The starting design is an 81-residue minibinder against an alpha/beta hydrolase family protein from Methylobacteriaceae. Its third strand runs alongside a strand of the target, its sheet rests against a target helix, and its first helix covers a neighbouring patch. Every structure and binding outcome described here is predicted by computation, and none has been measured.

Target sequence: MRHELAGQRARLPPTLILHGASDRIVPISHAHAIERLLREQGTPYEIKIYEGQGHGLTGAAQFDAAARVARFLGQHLQQAPS

Starting design: MDPFAPPLRVVRRFLRENRRHLRPEHVELRIYRRGGRAALHFRFFTRGGIYLEIVFAENGPLTPEEERRVRRAVREIAEEV

Predicted complex (target, then binder):
């Protein structure tokens, strides 16, 4: 186990996905493709889709996205090595 | 062996699928370091309406040399598509 974890790089690390729902490109298909890969690998992940965002996050959504990044990093980068 | 290759494969796929709407300057990479680990934070945005952020956490330590390699790979991928 220890050598496998230290030497292996086959799967994605914990992943957060933030996506604007109003994109004229099929916006959810990209997020779902990544989500499917994460689920197949058994990797922890979170996904948030922001409705009504046509070209970027604004206002409350922008602050919500920043808060989610900070929380996610706190959950997965808090531990010091050794 | 590169612990950041799987995240870069995801980024390459996304850029290829959206190459008509993305340019190298529409891809932003931020790197966070805490506790001897690093996270890669990608932001993809355009005036054409693409918005996606992906954070890959717990990618292990990232030395300055590894950071240079990752940033170079992102530029090459973005220019490729």
């Amino acid at each position: 186990m220890r050598h496998e974890l230290a030497g292996q790089r086959a799967r994605l690390p914990p992943t957060l996905i933030l996506h604007g729902a109003s994109d004229r490109i099929v916006p959810i298909s990209h997020a779902h493709a990544i989500e499917r890969l994460l689920r197949e690998q058994g990797t922890p992940y979170e996904i948030k889709i922001y409705e009504g965002q046509g070209h970027g996050l604004t206002g409350a959504a922008q602050f919500d996205a920043a808060a989610r990044v900070a929380r996610f990093l706190g959950q997965h980068l808090q531990q010091a090595p050794s | 062996m590169d612990p950041f290759a799987p995240p870069l494969r995801v980024v390459r796929r996304f850029l290829r699928e959206n190459r008509r709407h993305l340019r190298p300057e529409h891809v932003e990479l931020r790197i966070y370091r805490r506790g001897g680990r690093a996270a890669l934070h990608f932001r993809f945005f355009t005036r054409g309406g693409i918005y996606l952020e992906i954070v890959f956490a717990e990618n292990g330590p990232l030395t300055p040399e590894e950071e240079r390699r990752v940033r170079r790979a992102v530029r090459e991928i973005a220019e490729e598509v």

Binder residues Y51, E53, V55 and A57 form backbone hydrogen bonds with target G20, L18, L16 and P14, respectively. On one side of this pairing, the binder's sheet meets target V69, F72, L73, H76 and L77. On the other, binder F56 and the first helix gather around target L12 and P13, and the helix continues past target I34 and H30. This design is the current lead until a variant outranks it.

The first change, I50L, is predicted to be beneficial. At the start of the binder's third strand, isoleucine has no steady contact with the target, whereas leucine lies against target L57 and forms a backbone hydrogen bond with it. Moving the side-chain branch away from the backbone may let this end of the strand settle closer. I50L becomes the current lead.

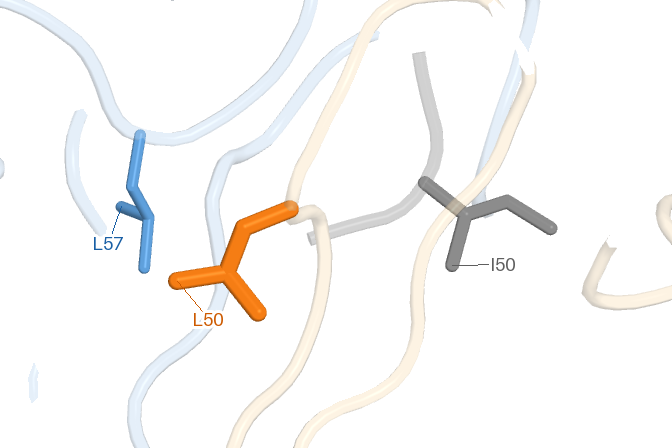
I50L beside target L57, with the old binder overlaid on the new pose, the old side chain gray, the new one orange and the target's residues blue. The close-ups each come from a single predicted structure, whose polar contacts are dashed; the description keeps to bonds found in a majority of the models.

R9E/F14T/Y51A ranks far lower. The binder adopts a different pose: position 14 in its first helix leaves target H30, and position 51 loses its backbone bond to target G20, ending up loosely near target P13, P14 and L77. With the whole binder displaced, the loss cannot be assigned to any one change.

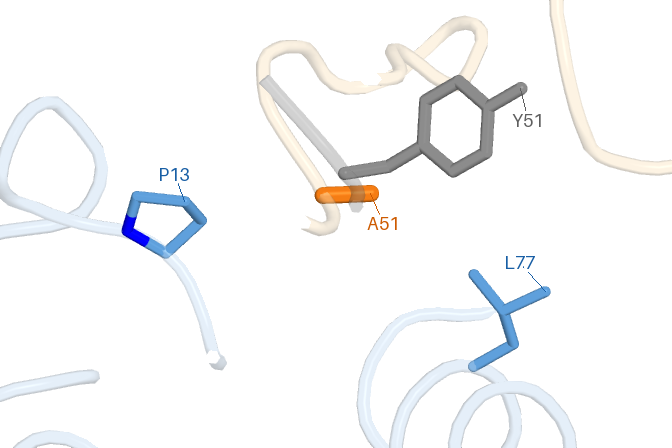
Y51A with target P13 and L77, the old binder overlaid on the new pose.

With L50E, predicted affinity decreases. Glutamate gives up the leucine's backbone bond and nonpolar contact with target L57 and moves toward the target loop from D23 to V26. It gains a hydrogen bond to the backbone of target R24, but also brings its negative charge close to target D23. Repulsion and the lost contact plausibly outweigh the new bond, so leucine stays.

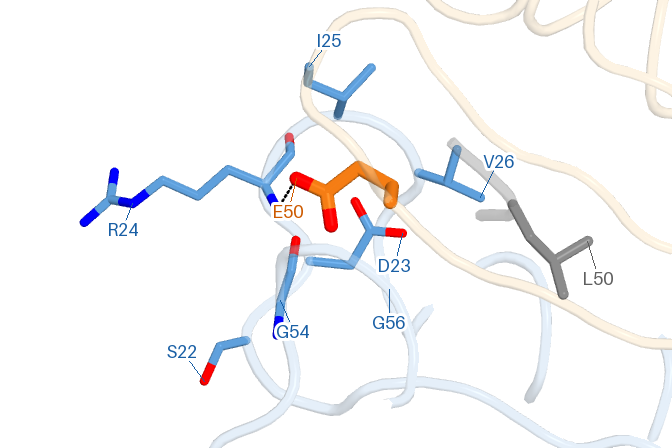
L50E near target D23, R24, I25 and V26, the old binder overlaid on the new pose.

R9E/F56H comes out behind in the prediction. Binder R9 only grazes the target, while F56, in the third strand, nestles against target L12, P13 and T15. Histidine keeps P13 and hydrogen-bonds to T15 but loses L12, and neighbouring binder A57 loses target F72. The contacts point toward position 56, although R9E may contribute.

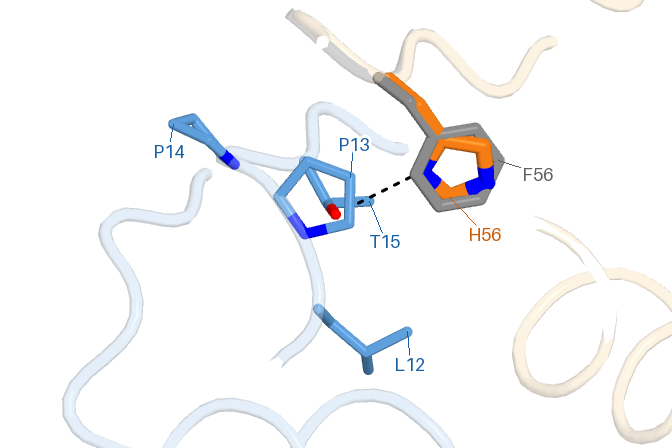
F56H with target L12, P13, P14 and T15.

F56N alone has a strongly negative predicted effect. Asparagine also hydrogen-bonds to target T15 and touches P13, and it too fails to reach L12. This isolated change suggests that the site needs a broad nonpolar surface, for which a hydrogen bond is a poor substitute. The current lead keeps F56.

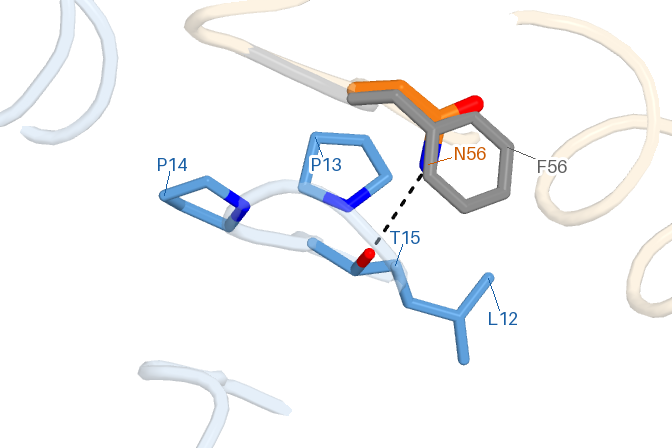
F56N with target L12, P13, P14 and T15.

Predicted affinity increases with F14T/E17A, both in the binder's first helix. Phenylalanine simply leans on target H30, whereas threonine both touches it and forms a hydrogen bond. Binder N18 gives up its own bond to H30 and now meets target V26. Position 17 has no steady contact before or after, though alanine generally favors a helix. A small polar partner may suit the histidine, but the two changes share the credit, and both join I50L in the current lead.

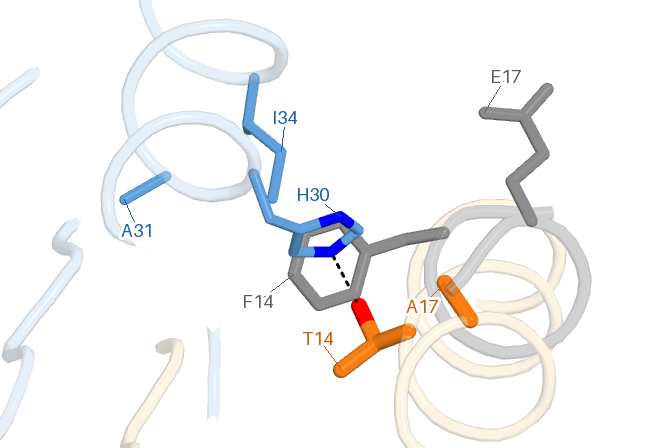
F14T and E17A near target H30, A31 and I34.

A57F is predicted to be strongly deleterious. In the current lead, this third-strand alanine bonds to the backbone of target P14 and tucks its methyl group against target F72 and H76. With phenylalanine, the prediction finds no reliable placement for the binder. The likely reason is that a large ring cannot fit between the paired strands and the target helix without disturbing them.

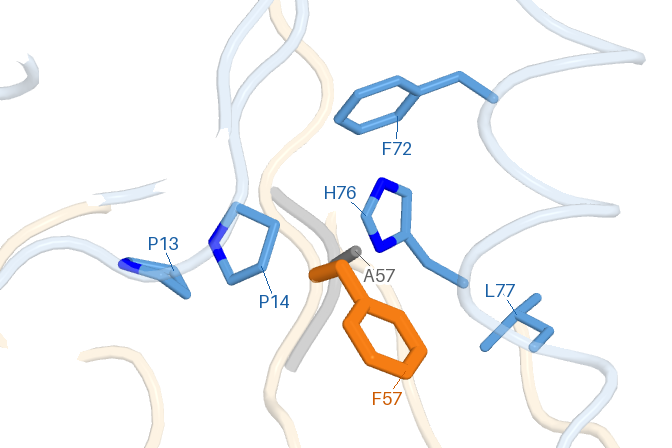
A57F with target P13, P14, F72, H76 and L77.

The predicted effect of Y51A/L52Q is negative. In the current lead, binder Y51 bonds to the backbone at target G20 and S22 and spreads across I25, V26 and G56, while binder L52 rests on target H19. The variant sits in a different pose, with neither position in steady contact. Removing adjacent hydrophobic side chains may loosen this end of the strand, but their separate roles are unresolved.

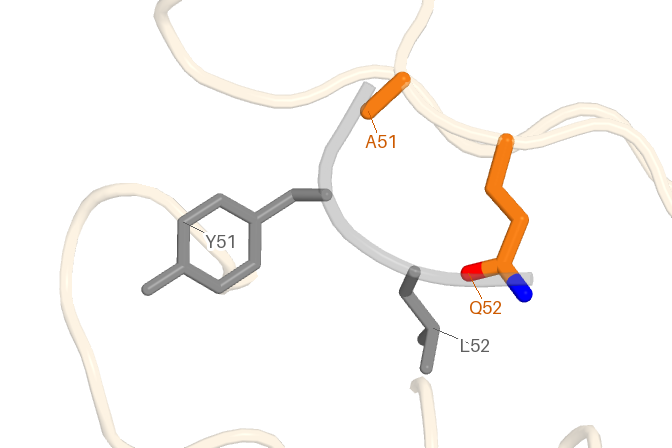
Y51A and L52Q, the old binder overlaid on the new pose, with no target residue close enough to be drawn.

E53P/A57V falls far behind in the prediction, and its binding mode is uncertain. Binder E53 normally pairs with the backbone of target L18. Proline lacks an amide hydrogen and fits poorly in the middle of a strand, while valine adds branched bulk to the close space at target F72 and H76. Either could disrupt the pairing.

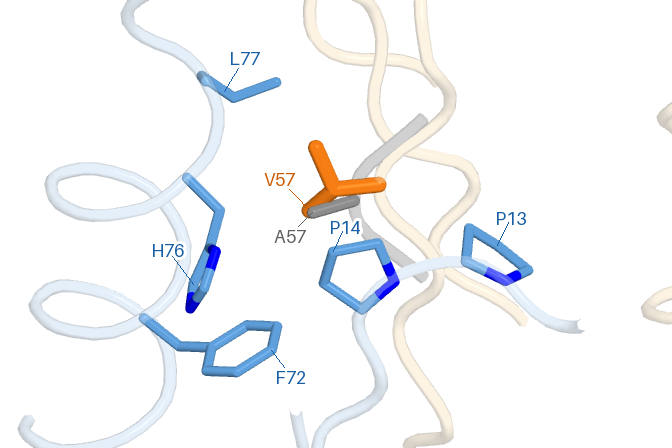
A57V with target P13, P14, F72, H76 and L77.

H21M/A57H also ranks much lower. In a binder loop, methionine keeps the contact that H21 makes with target I25 but loses its hydrogen bond to the backbone of target R24. Histidine at 57 preserves the backbone bond to target P14 and extends its reach to L73 and L77, while binder A39 loses target L77. The added contacts may therefore reflect crowding, though the lost loop bond could also matter.

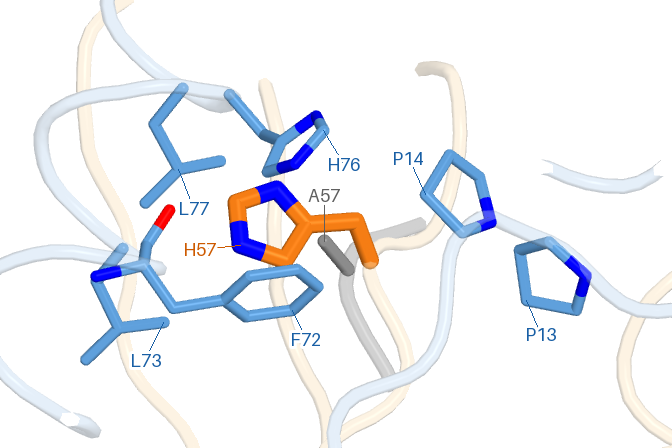
A57H with target P13, P14, F72, L73, H76 and L77.

For A39K/I54L/A57V, predicted affinity decreases sharply, and no dependable pose emerges. Binder A39, in the second strand, normally lies against target L77, and binder I54 only brushes target T15, L16 and I34. A long, charged lysine seems ill suited to the leucine surface, and valine again enlarges position 57. No single cause is isolated, but every variant that replaces A57 has fared badly.

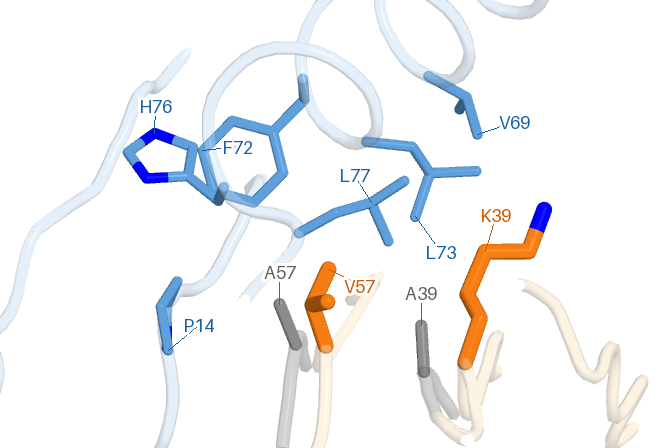
A57V and A39K with target P14, V69, F72, L73, H76 and L77.

R34V is predicted to be neutral. In the binder's first strand, valine keeps the arginine's contact with target L77 and adds Q78, while binder R37 also comes to touch L77. The positive charge appears dispensable here, but replacing it brings no clear gain, so the current lead is unchanged.

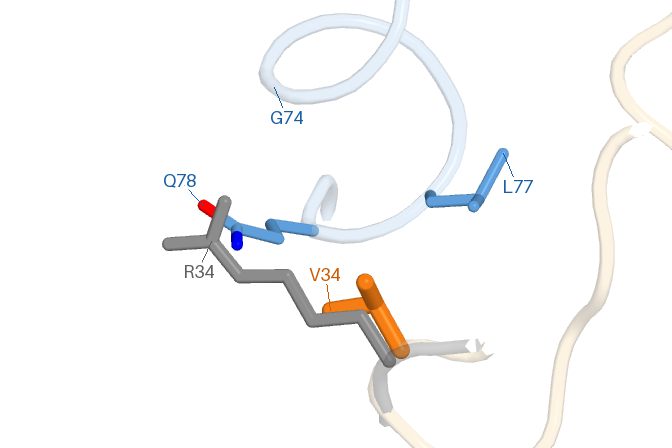
R34V with target G74, L77 and Q78.

R9F/Y51F/E58K ranks about level with the current lead. Binder F9 picks up contacts with target M1, E4 and L5. Binder F51 keeps the backbone bond to target G20 and the contact with V26 but, lacking a hydroxyl, loses the bond to S22, and several other contacts go too. Binder K58 leaves target P13. Gains and losses may cancel, or each may matter little, and none of these changes is kept.

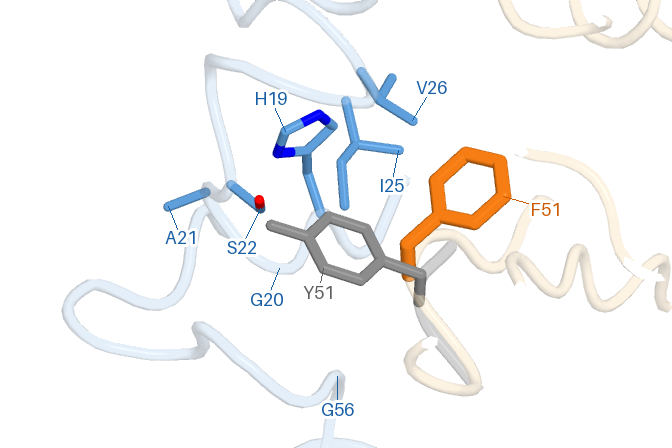
Y51F with target H19, G20, A21, S22, I25, V26 and G56.

T14K/H41Y/G48Q is strongly deleterious in the prediction. The changed binder positions keep their partners: lysine still hydrogen-bonds to target H30, tyrosine in the second strand still meets target V69, and the loop glutamine, like glycine, only skims target H55. Elsewhere, binder N18 and L22 lose target V26, and binder Y51 loses its bond to target S22. These modest shifts do not readily explain so large a drop.

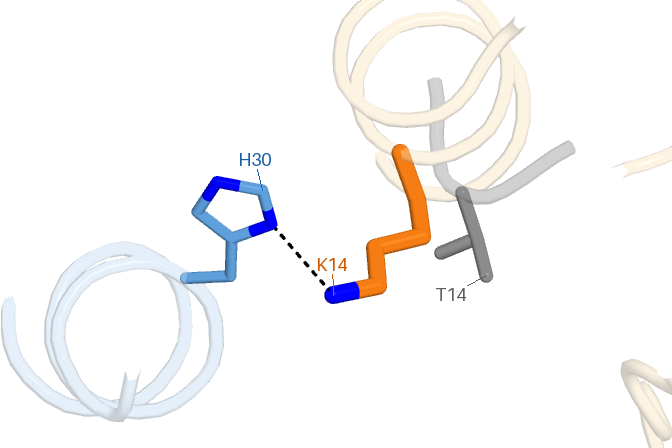
T14K beside target H30.

R34L leaves predicted affinity essentially unchanged. Like valine, leucine touches target L77 and Q78, and binder R37 again meets L77. This edge of the interface seems to accept either arginine or an aliphatic side chain, and R34 remains.

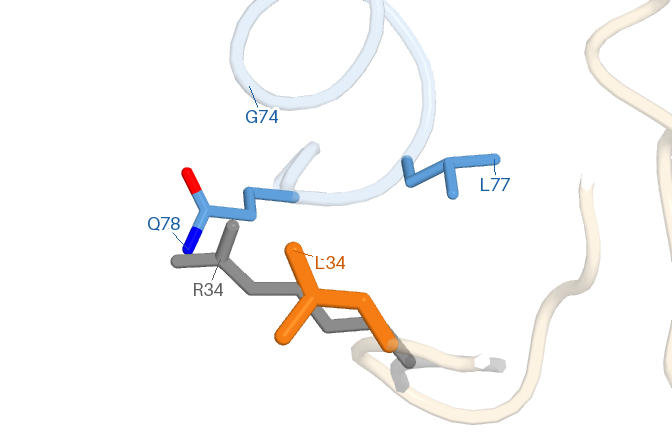
R34L with target G74, L77 and Q78.

The predicted effect of E58A is neutral. At the end of the binder's third strand, glutamate rests against target P13, which alanine hardly reaches. Binder Y51 also trades some contacts, exchanging its bond to target S22 for one to the backbone of G54. The glutamate side chain apparently contributes little, and the change is not adopted.

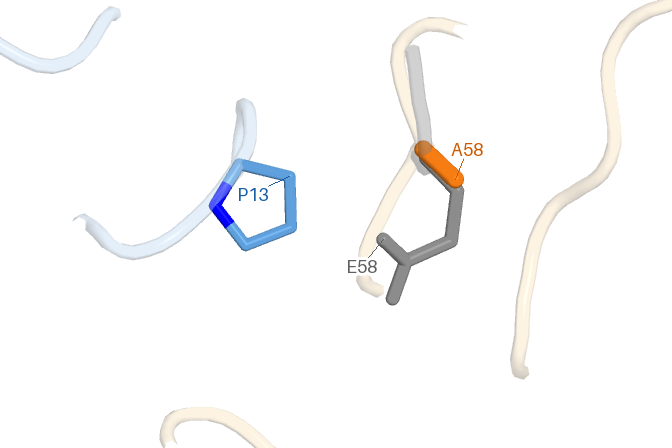
E58A beside target P13.

P6E/P7E/R37I ranks far lower, with no pose that can be trusted. The prolines at the start of the binder's first helix normally cover target A10 through P13, and binder R37 hydrogen-bonds to the backbone of target H76. Glutamates put charge against the nonpolar L12 and P13 patch, and isoleucine cannot make the arginine's side-chain bond. The damage could come from either site.

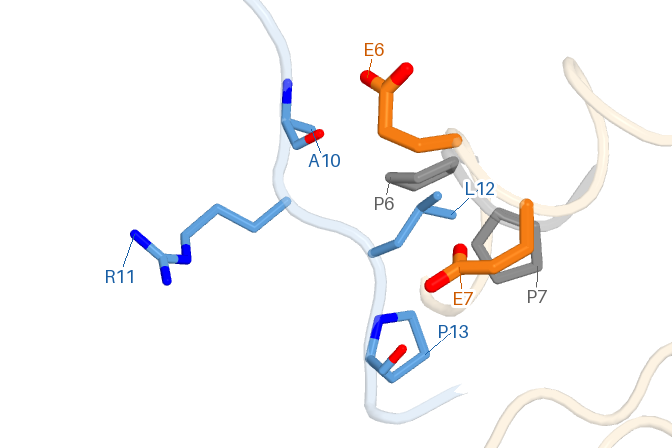
P6E and P7E with target A10, R11, L12 and P13, the variant overlaid on the earlier design's pose.

Y51A/E53I/E58F comes out ahead in the prediction. Binder A51 sheds the tyrosine's side-chain contacts but keeps the backbone bond to target G20. Binder I53 retains both the backbone bond and the side-chain contact with target L18, though it loses target L57, and binder F58 lies against target P13. Binder T46 also gains a hydrogen bond to the backbone of target H55.

Isoleucine favors strands and is a better chemical match for leucine than glutamate is, and phenylalanine offers proline a flat nonpolar face. Either may help, but neither is tested alone. Y51A also appears in two lower-ranked variants, so its effect may depend on the accompanying changes. All three changes are carried forward.

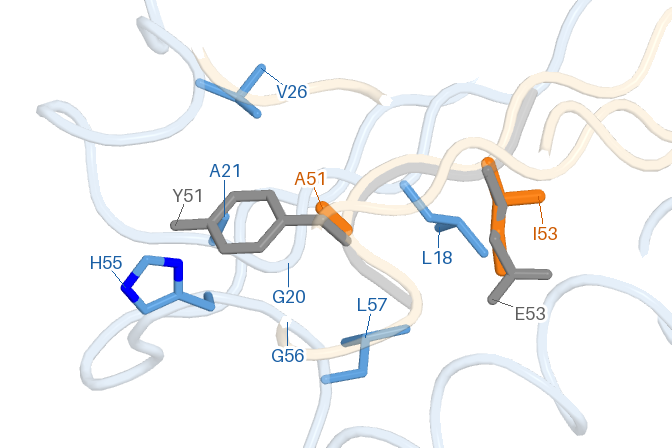
Y51A and E53I with target L18, G20, A21, V26, H55, G56 and L57.

This variant is the best overall. It carries F14T/E17A/I50L/Y51A/E53I/E58F, ranks far higher than the starting design and has a confidently predicted interface.

Final design: MDPFAPPLRVVRRTLRANRRHLRPEHVELRIYRRGGRAALHFRFFTRGGLALIIVFAFNGPLTPEEERRVRRAVREIAEEV

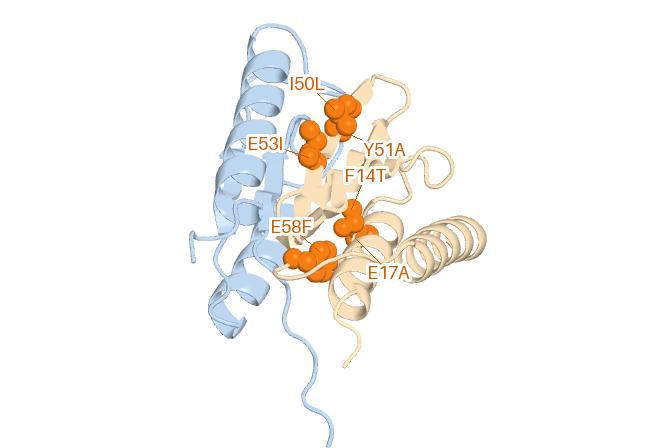
The final complex, with the target pale blue, the binder pale orange and the side chains that differ from the start shown as orange spheres.

Against this target, the predictions favor an unbroken binder strand whose positions 51, 53, 55 and 57 pair with target G20, L18, L16 and P14, extended by a leucine at 50 that engages target L57. The favored side chains along it are mostly nonpolar: phenylalanine at 56 for target L12 and P13, valine at 55 for target L16, V69 and F72, and a small alanine at 57 against target F72 and H76. The best design also has isoleucine at 53, phenylalanine at 58, a threonine at 14 bonded to target H30, and prolines at 6 and 7 over target L12, although their individual contributions are not isolated. Binder positions 34 and 58 tolerate some variety, and 51 can do without its ring in a suitable context.

The predictions disfavor extra bulk at binder position 57, polar replacements at 56 and a negative charge at 50 near target D23. Proline within the pairing strand and charges facing the target's L12 or L77 patches also look risky, though they appear only in combined changes.